Target: colicin immunity protein from Pinibacter, or possibly one domain of it: MLEYFGLIEKRMIINKLKKLLNNALISSREERILIIKEFQHAVWEDDSIEDENINDILTDAAYIFDFYEPNEEWRKEDPSYYGDERLIKEITQALQKLE

Starting minibinder: NRPKRIRSVLKKGKKMAMLVPLAIQVLDIKKRGKIGPRTQKMKEQLLGLEDEIDEFEEDVEEMIEETEDEEEKEIYEEIKEILDELREVLDKLQ

Co-folded model of the target and the binder:
């Protein structure tokens, strides 16, 4: 009984995180920035997901999203900073890995 | 619940470990010359983590005291080493 409710809980949080990523894809730049921050917060705060592979996919995505910089001039400060095109690519890749 | 607490500590340990190469990268950019506003923001965010690092180390030490599993204890000791390294790099950023 308790194991079944735990399974529902982790399925709900994974679905929430996937919804955030999908919403980020269809949103304006300004909304996408906020959604990505919400995703990062939820990933780092969650302790309900036991699957190491799923956790690695989520934490790797949360980490790489920190290098997003929409300001073109600021992005030039280092090759590791990236713009909208790569952000969309990284979101899409994370979603594909979570299938 | 203890399994959730363990997962939380391990996840935070991973977050801290990923910050070490990030802090080193910021230090490398600084050595190349004047840092711009984006890298300055990242530097300030990193330097703002001192209290979080201290609080997390206390949590890790508590886990070490509470666990009877030597393999688990070794993981927590590795996290403490990561926190020491992170502090060292952050000190160089100041």
């Amino acid at each position: 009984m308790l194991e079944y409710f735990g399974l529902i809980e982790k399925r709900m949080i994974i679905n929430k995180l996937k919804k955030l990523l999908n919403n980020a894809l269809i949103s304006s730049r300004e909304e996408r920035i906020l959604i990505i921050k919400e995703f990062q917060h939820a990933v780092w705060e969650d302790d309900s997901i036991e699957d190491e592979n799923i956790n690695d996919i989520l934490t790797d995505a949360a980490y790489i999203f920190d290098f997003y910089e929409p300001n073109e001039e600021w992005r030039k400060e280092d090759p590791s900073y990236y713009g909208d095109e790569r952000l969309i690519k990284e979101i899409t890749q994370a979603l594909q890995k979570l299938e | 619940n203890r399994p959730k607490r363990i997962r939380s500590v391990l996840k935070k340990g991973k977050k801290m470990a990923m910050l070490v190469p990030l802090a080193i990268q910021v230090l490398d950019i600084k050595k190349r010359g004047k840092i711009g506003p984006r890298t300055q923001k990242m530097k300030e965010q990193l330097l703002g983590l001192e209290d979080e690092i201290d609080e997390f180390e206390e949590d890790v030490e508590e886990m070490i005291e509470e666990t009877e599993d030597e393999e688990e204890k070794e993981i927590y000791e590795e996290i403490k080493e990561i926190l020491d390294e992170l502090r060292e790099v952050l000190d160089k950023l100041q």

All structures and mutation effects here come from computational prediction, not measurement.

Binder M18, in helix 1, rests against target W44 and Y63, while binder K34, in a loop, has no steady contact. Can you say whether M18H+K34Q raises binding?

Prediction: It does, and this variant becomes the working design. H18 keeps both aromatic neighbours, and Q34 grazes target K76 and E77. A ring may suit that aromatic patch, though neither mutation is tested alone.

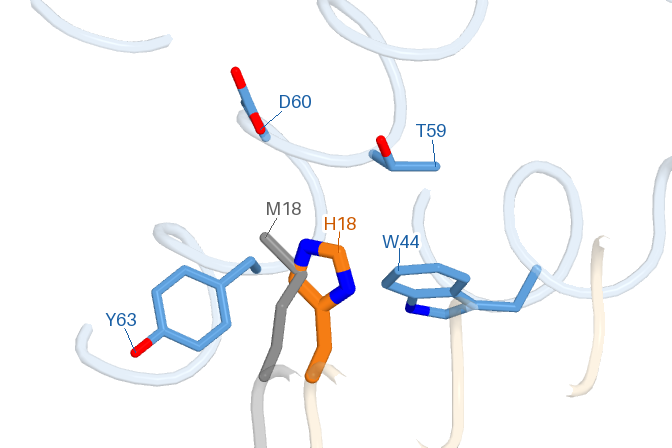
M18H beside target W44 and Y63, with the old side chain gray, the new one orange and target residues blue. Each close-up shows one of several predicted models, with close polar atoms joined by dashes; some don't hold up in repeat predictions, and the text doesn't count them.

In helix 1, binder Q25 lies against target F67 and hydrogen-bonds to D78 and S80; the binder's loop residue G36 brushes target E77. Would Q25D+G36A disrupt binding?

Prediction: Yes, severely. D25 loses those contacts and puts a negative charge near target D78, while A36 grazes target W74. Binder R32 also loses its salt bridge to D78. Charge repulsion is a likely contributor.

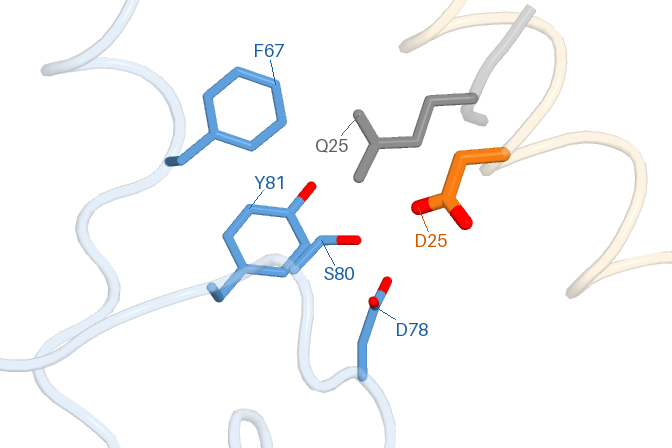
Q25D with target F67, D78 and S80.

Binder R7, in helix 1, forms a salt bridge with target E50 and a hydrogen bond to the D47 backbone. Binder P37, in helix 2, sits against target W74. Does R7M+P37F show enhanced affinity over the working design?

Prediction: No, it is greatly diminished. M7 touches both acidic residues but makes neither bond. F37 still meets W74 and adds a backbone hydrogen bond to target E77. Losing the charge or the rigid proline could be responsible.

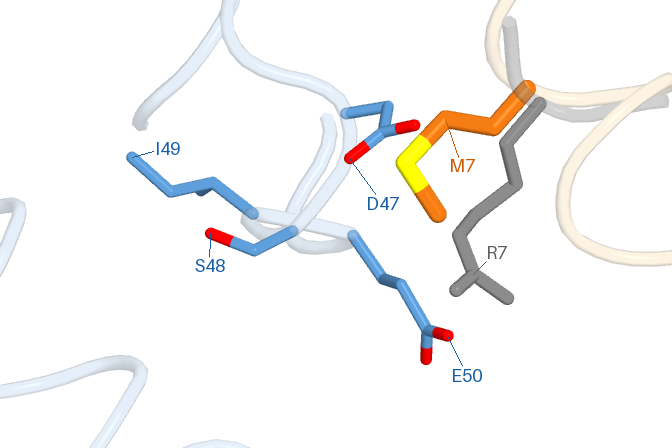
R7M with target D47 and E50.

Binder I29, in helix 1, contacts target D78 and Y81. Binder R38, in helix 2, lies against target W74 and Y81, pairs with E69 and hydrogen-bonds to the backbone of D66 and Y68. Imagine the working design with I29T+R38T: how would its affinity compare?

Prediction: Much lower. T29 scarcely reaches the target. T38 hydrogen-bonds to E69 but loses the salt bridge, W74 and the bonds to D66 and Y68. Threonine seems too short to replace arginine here.

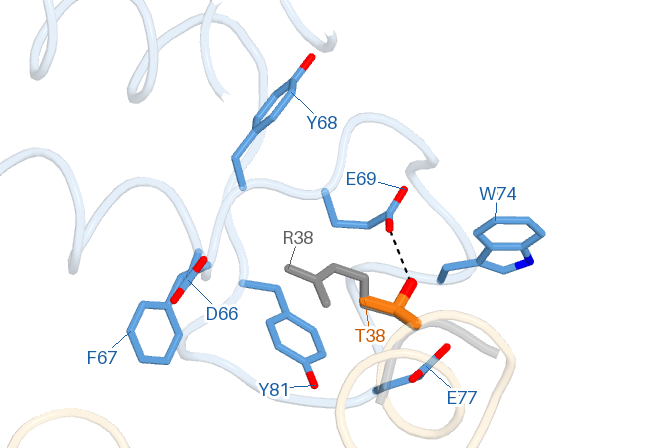
R38T with target D66, Y68, E69 and W74.

In helix 1, binder P21 grazes target Y63, and binder R32 bonds to target D78 and the E77 backbone. Where does P21D+R32T land relative to the working design?

Prediction: On par, so neither mutation is kept. D21 settles against Y63, while T32 has no steady contact. The R32 salt bridge may be dispensable, or a gain at position 21 may offset its loss.

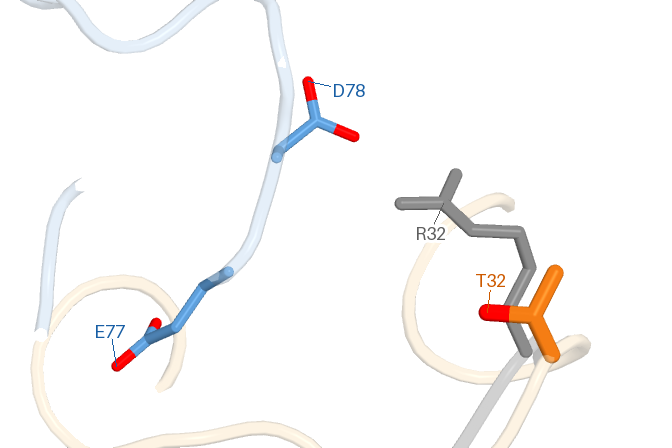
R32T with target E77 and D78.

Binder L22 and Q25 both touch target F67 from helix 1, and Q25 also hydrogen-bonds to target D78 and S80. Can you say whether L22H+Q25H raises binding?

Prediction: It doesn't; it lowers it sharply. H22 contacts target Y63, D66 and F67. H25 keeps the hydrogen bonds but leaves F67, and binder I29 leaves target Y81. Poorer packing on these rings may matter, but the contacts do not clearly explain so large a drop.

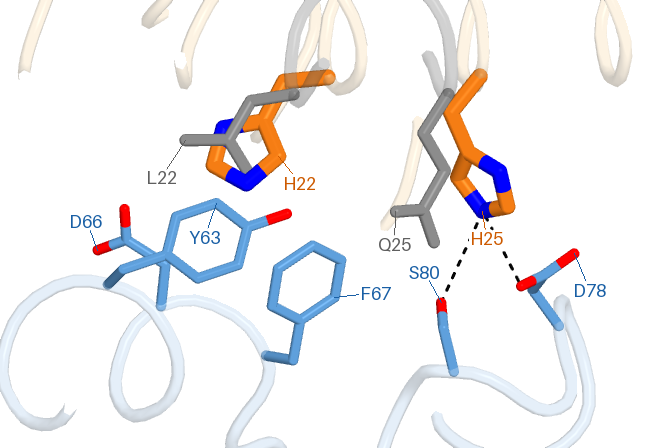
L22H+Q25H with target Y63, D66, F67, D78 and S80.

Binder P21 only skims target Y63, and its neighbour L22 leans on target F67. Would P21H+L22K disrupt binding?

Prediction: No, it enhances binding, and both mutations join the working design. H21 still only skims Y63. K22 lies along Y63 and F67 and forms a salt bridge with target D66, while binder M42 now reaches F67. Lysine plausibly fits because its hydrocarbon stem covers the rings while its tip meets an acid. Removing a helix proline may also help.

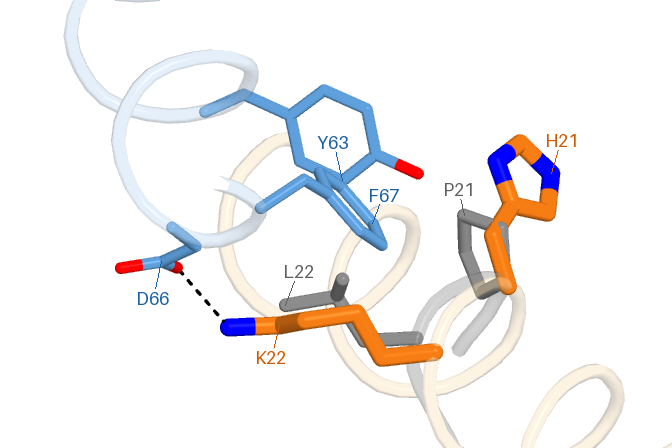
P21H+L22K with target Y63, D66 and F67.

Binder I29 rests on target D78 and Y81, while binder L49, in helix 2, has no steady contact. Does I29T+L49K show enhanced affinity over the working design?

Prediction: No, it is comparable, and the working design stands. T29 trades its packing for a hydrogen bond to D78, and K49 stays clear of the target. This tolerance suggests that R38T caused most of the earlier I29T+R38T loss.

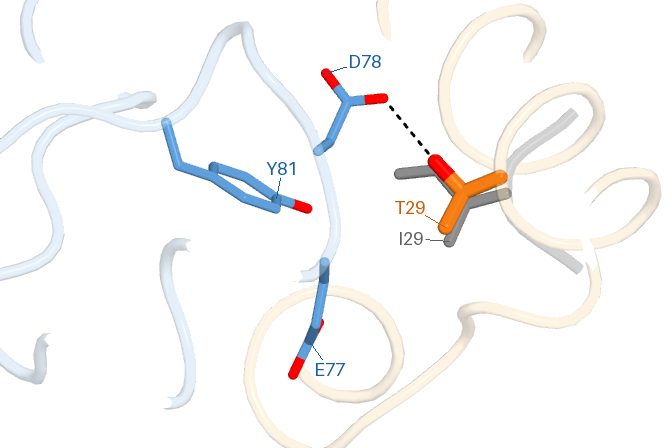
I29T with target E77, D78 and Y81.

Binder K11, in helix 1, hydrogen-bonds to the backbone of target V43 and D46 and touches W44 and T59. Binder T39, in helix 2, hydrogen-bonds to target E77 and Y81. Imagine the working design with K11S+T39N: how would its affinity compare?

Prediction: Far lower. The binder can no longer be placed reliably, so new contacts cannot be read. Serine probably lacks lysine's reach, and asparagine may not reproduce threonine's bonding geometry.

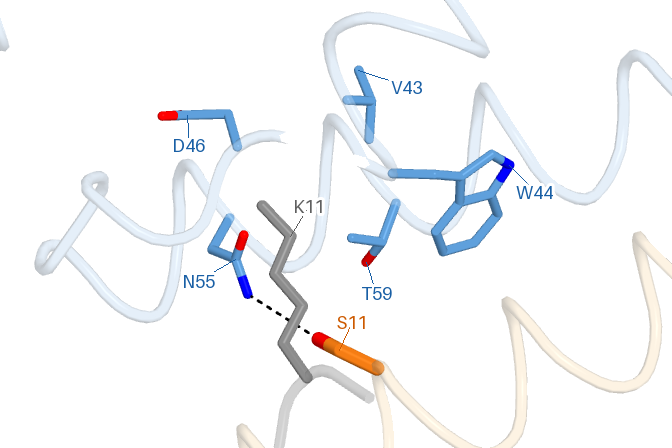
K11S with target V43, W44, D46 and T59.

Binder K14, in helix 1, forms salt bridges with target D56 and D60 and a hydrogen bond with T59. Binder P37 touches target W74. Where does K14H+P37I land relative to the working design?

Prediction: Far below it, with no dependable binding arrangement. Histidine is shorter than lysine and mostly neutral, so it probably serves the two aspartates poorly. The lost proline could contribute too.

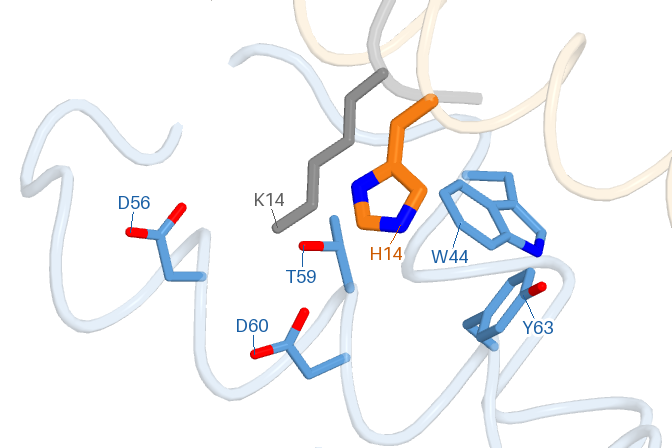
K14H with target D56, T59 and D60.

Binder P37 and R38 both contact target W74, with R38 also bonding to target E69 and the backbone of D66 and Y68. Can you say whether P37E+R38H raises binding?

Prediction: It doesn't; binding falls steeply. Both new residues touch W74, but H38 makes none of those three bonds. Removing a positive charge and adding a negative one likely suits this acidic region badly.

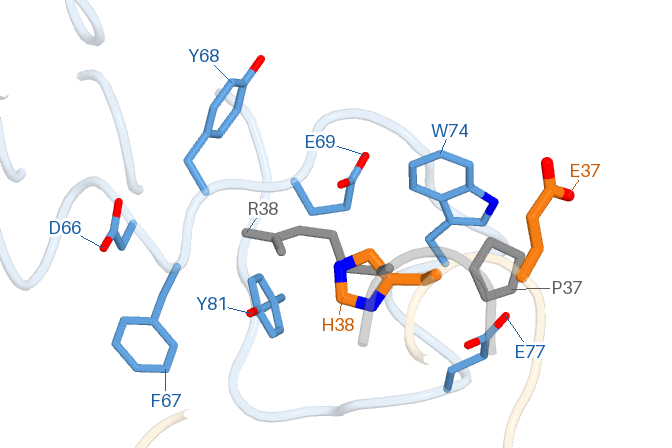
P37E+R38H with target D66, Y68, E69 and W74.

Binder R7 now simply rests against target E50, while binder K11 bonds to the backbone of target V43 and D46. Would R7K+K11I disrupt binding?

Prediction: Yes, heavily. K7 keeps the E50 contact, but I11 touches only target D47, and binder K14 loses target T59. Isoleucine's side chain cannot donate hydrogen bonds, making K11I the likelier cause.

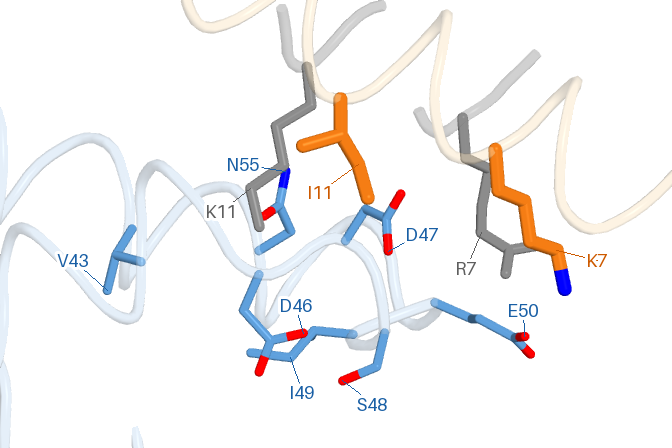
R7K+K11I with target V43, D46, D47 and E50.

Binder K14 bridges target D56 and D60, and binder M42, in helix 2, lies against target F67. Does K14I+M42E show enhanced affinity over the working design?

Prediction: No, it is much diminished, and the binder's placement becomes uncertain. Isoleucine cannot form salt bridges, and glutamate brings a charge to a hydrophobic contact. Either could account for the loss.

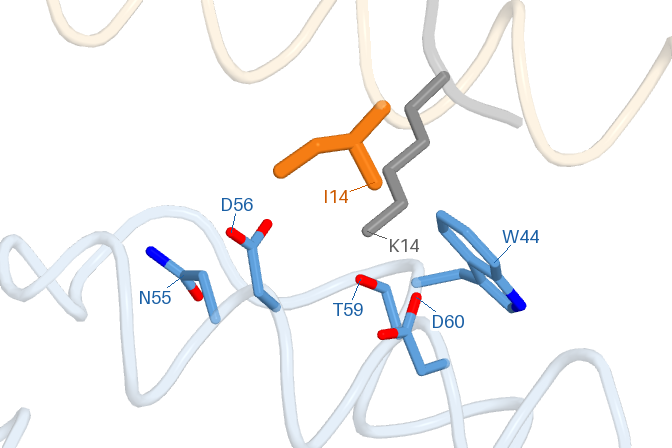
K14I with target D56, T59 and D60, the variant overlaid on the working design's pose.

Binder R32 pairs with target D78, and binder R38 spans target D66, Y68, E69, W74, E77 and Y81. Imagine the working design with R32K+R38Q: how would its affinity compare?

Prediction: Far lower. K32 retains the salt bridge, whereas Q38 merely touches E69 and Y81. Since an earlier variant tolerates losing R32, the missing R38 bonds are the more plausible explanation.

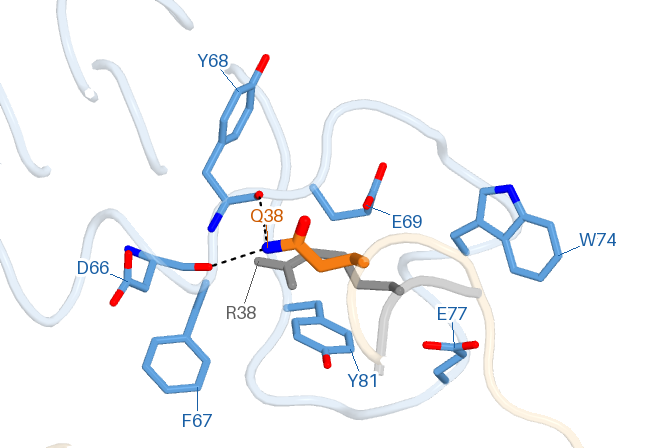
R38Q with target D66, Y68, E69, W74 and Y81.

Binder K11 bonds to the backbone of target V43 and D46, and binder R38 to that of target D66 and Y68, besides pairing with E69. Where does K11R+R38Y land relative to the working design?

Prediction: Far below it. Yet both replacements keep those backbone bonds, and R11 adds a salt bridge to D46 and a hydrogen bond to target N55. Y38 lacks the E69 salt bridge, which points to charge mattering there, though arginine may also fit position 11 poorly.

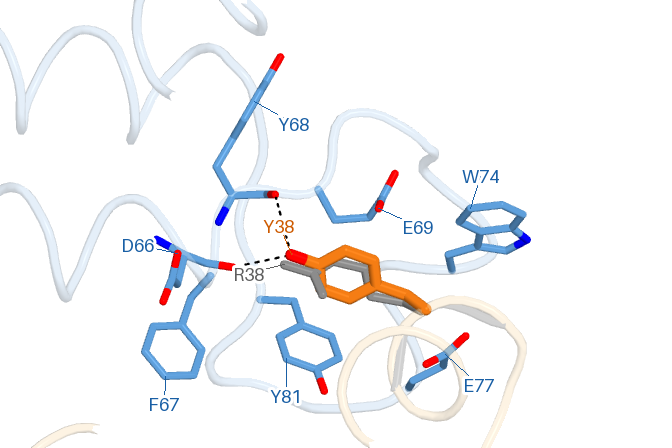
R38Y with target D66, Y68, E69, W74 and Y81.

Binder R2, in the N-terminal loop, brushes target E52, while binder R38 pairs with target E69 and lies against W74. Can you say whether R2D+R38T raises binding?

Prediction: It doesn't; it lowers it, though less drastically than the other R38 variants. D2 has no steady contact. T38 again hydrogen-bonds to E69 but gives up the salt bridge and W74, the probable source of the loss.

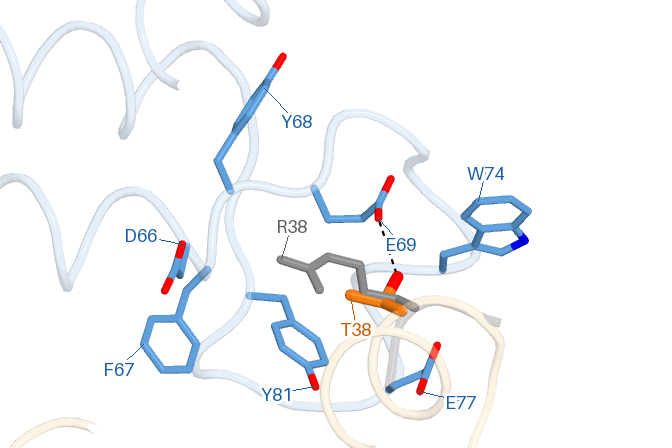
R38T with target E69, W74 and Y81.

In helix 1, binder V9 has no steady contact, while binder Q25 touches target F67 and hydrogen-bonds to D78 and S80. Would V9A+Q25L disrupt binding?

Prediction: No, it enhances binding, and this variant becomes the working design. L25 keeps F67 without either hydrogen bond, and binder R2 gains a salt bridge to target E52. Nonpolar packing on F67 may outweigh those bonds, consistent with D25 and H25 both losing that contact. A9 stays off the interface but could help by favoring the helix.

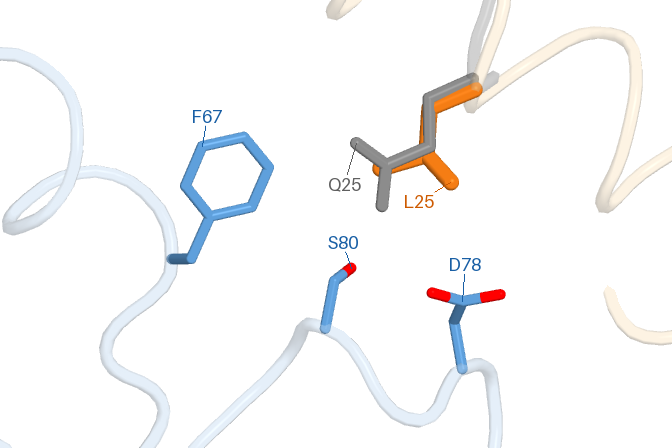
Q25L with target F67, D78 and S80.

Binder K15, in helix 1, rests on target W44, and binder G36 skims target E77 from its loop. Does K15I+G36R show enhanced affinity over the working design?

Prediction: No, it is comparable, so neither mutation is kept. I15 still touches W44, suggesting charge is not essential there. R36 lies against E77 without forming a salt bridge.

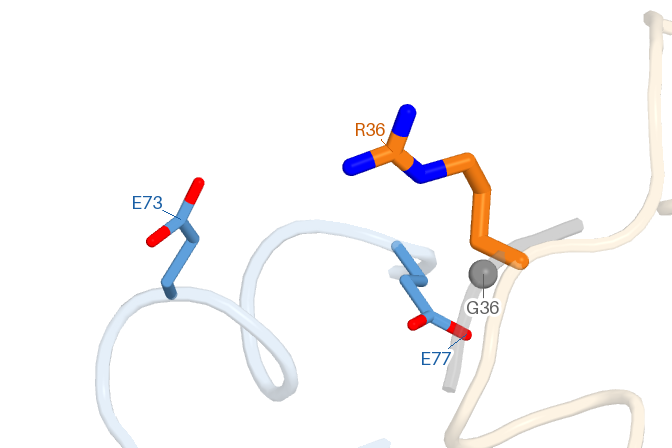
G36R with target E73 and E77.

The best design overall carries V9A+M18H+P21H+L22K+Q25L+K34Q. It has a confidently modelled interface and is predicted to bind far better than the start.

Final sequence: NRPKRIRSALKKGKKMAHLVHKAILVLDIKKRGQIGPRTQKMKEQLLGLEDEIDEFEEDVEEMIEETEDEEEKEIYEEIKEILDELREVLDKLQ

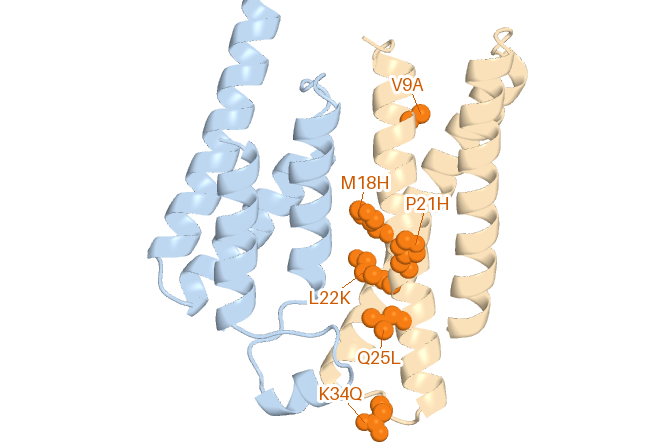
The final complex, with the target pale blue, the binder pale orange and side chains that differ from the start as orange spheres.

For this acidic, aromatic target surface, the predictions favor long, positively charged side chains at specific positions. Binder K11 reaches the backbone of target V43 and D46, binder K14 bridges target D56 and D60, and binder R38 pairs with target E69 while lying against W74 and Y81. Every variant replacing one of these fares worse, although each also carries a second mutation. The evidence is strongest for R38.

Over the target's rings, the predictions favor close packing: binder H18 on target W44 and Y63, binder L25 and M42 on target F67, and binder K22 on target Y63 and F67 with its charge at D66. They also support keeping binder P37 against target W74 and binder T39 bonded to target E77 and Y81. Binder positions 15, 29 and 32 look more forgiving.

The changes to avoid, by these predictions, are shortening or neutralizing the key basic residues, placing an acid at binder position 25 beside target D78, and giving up packing on target F67.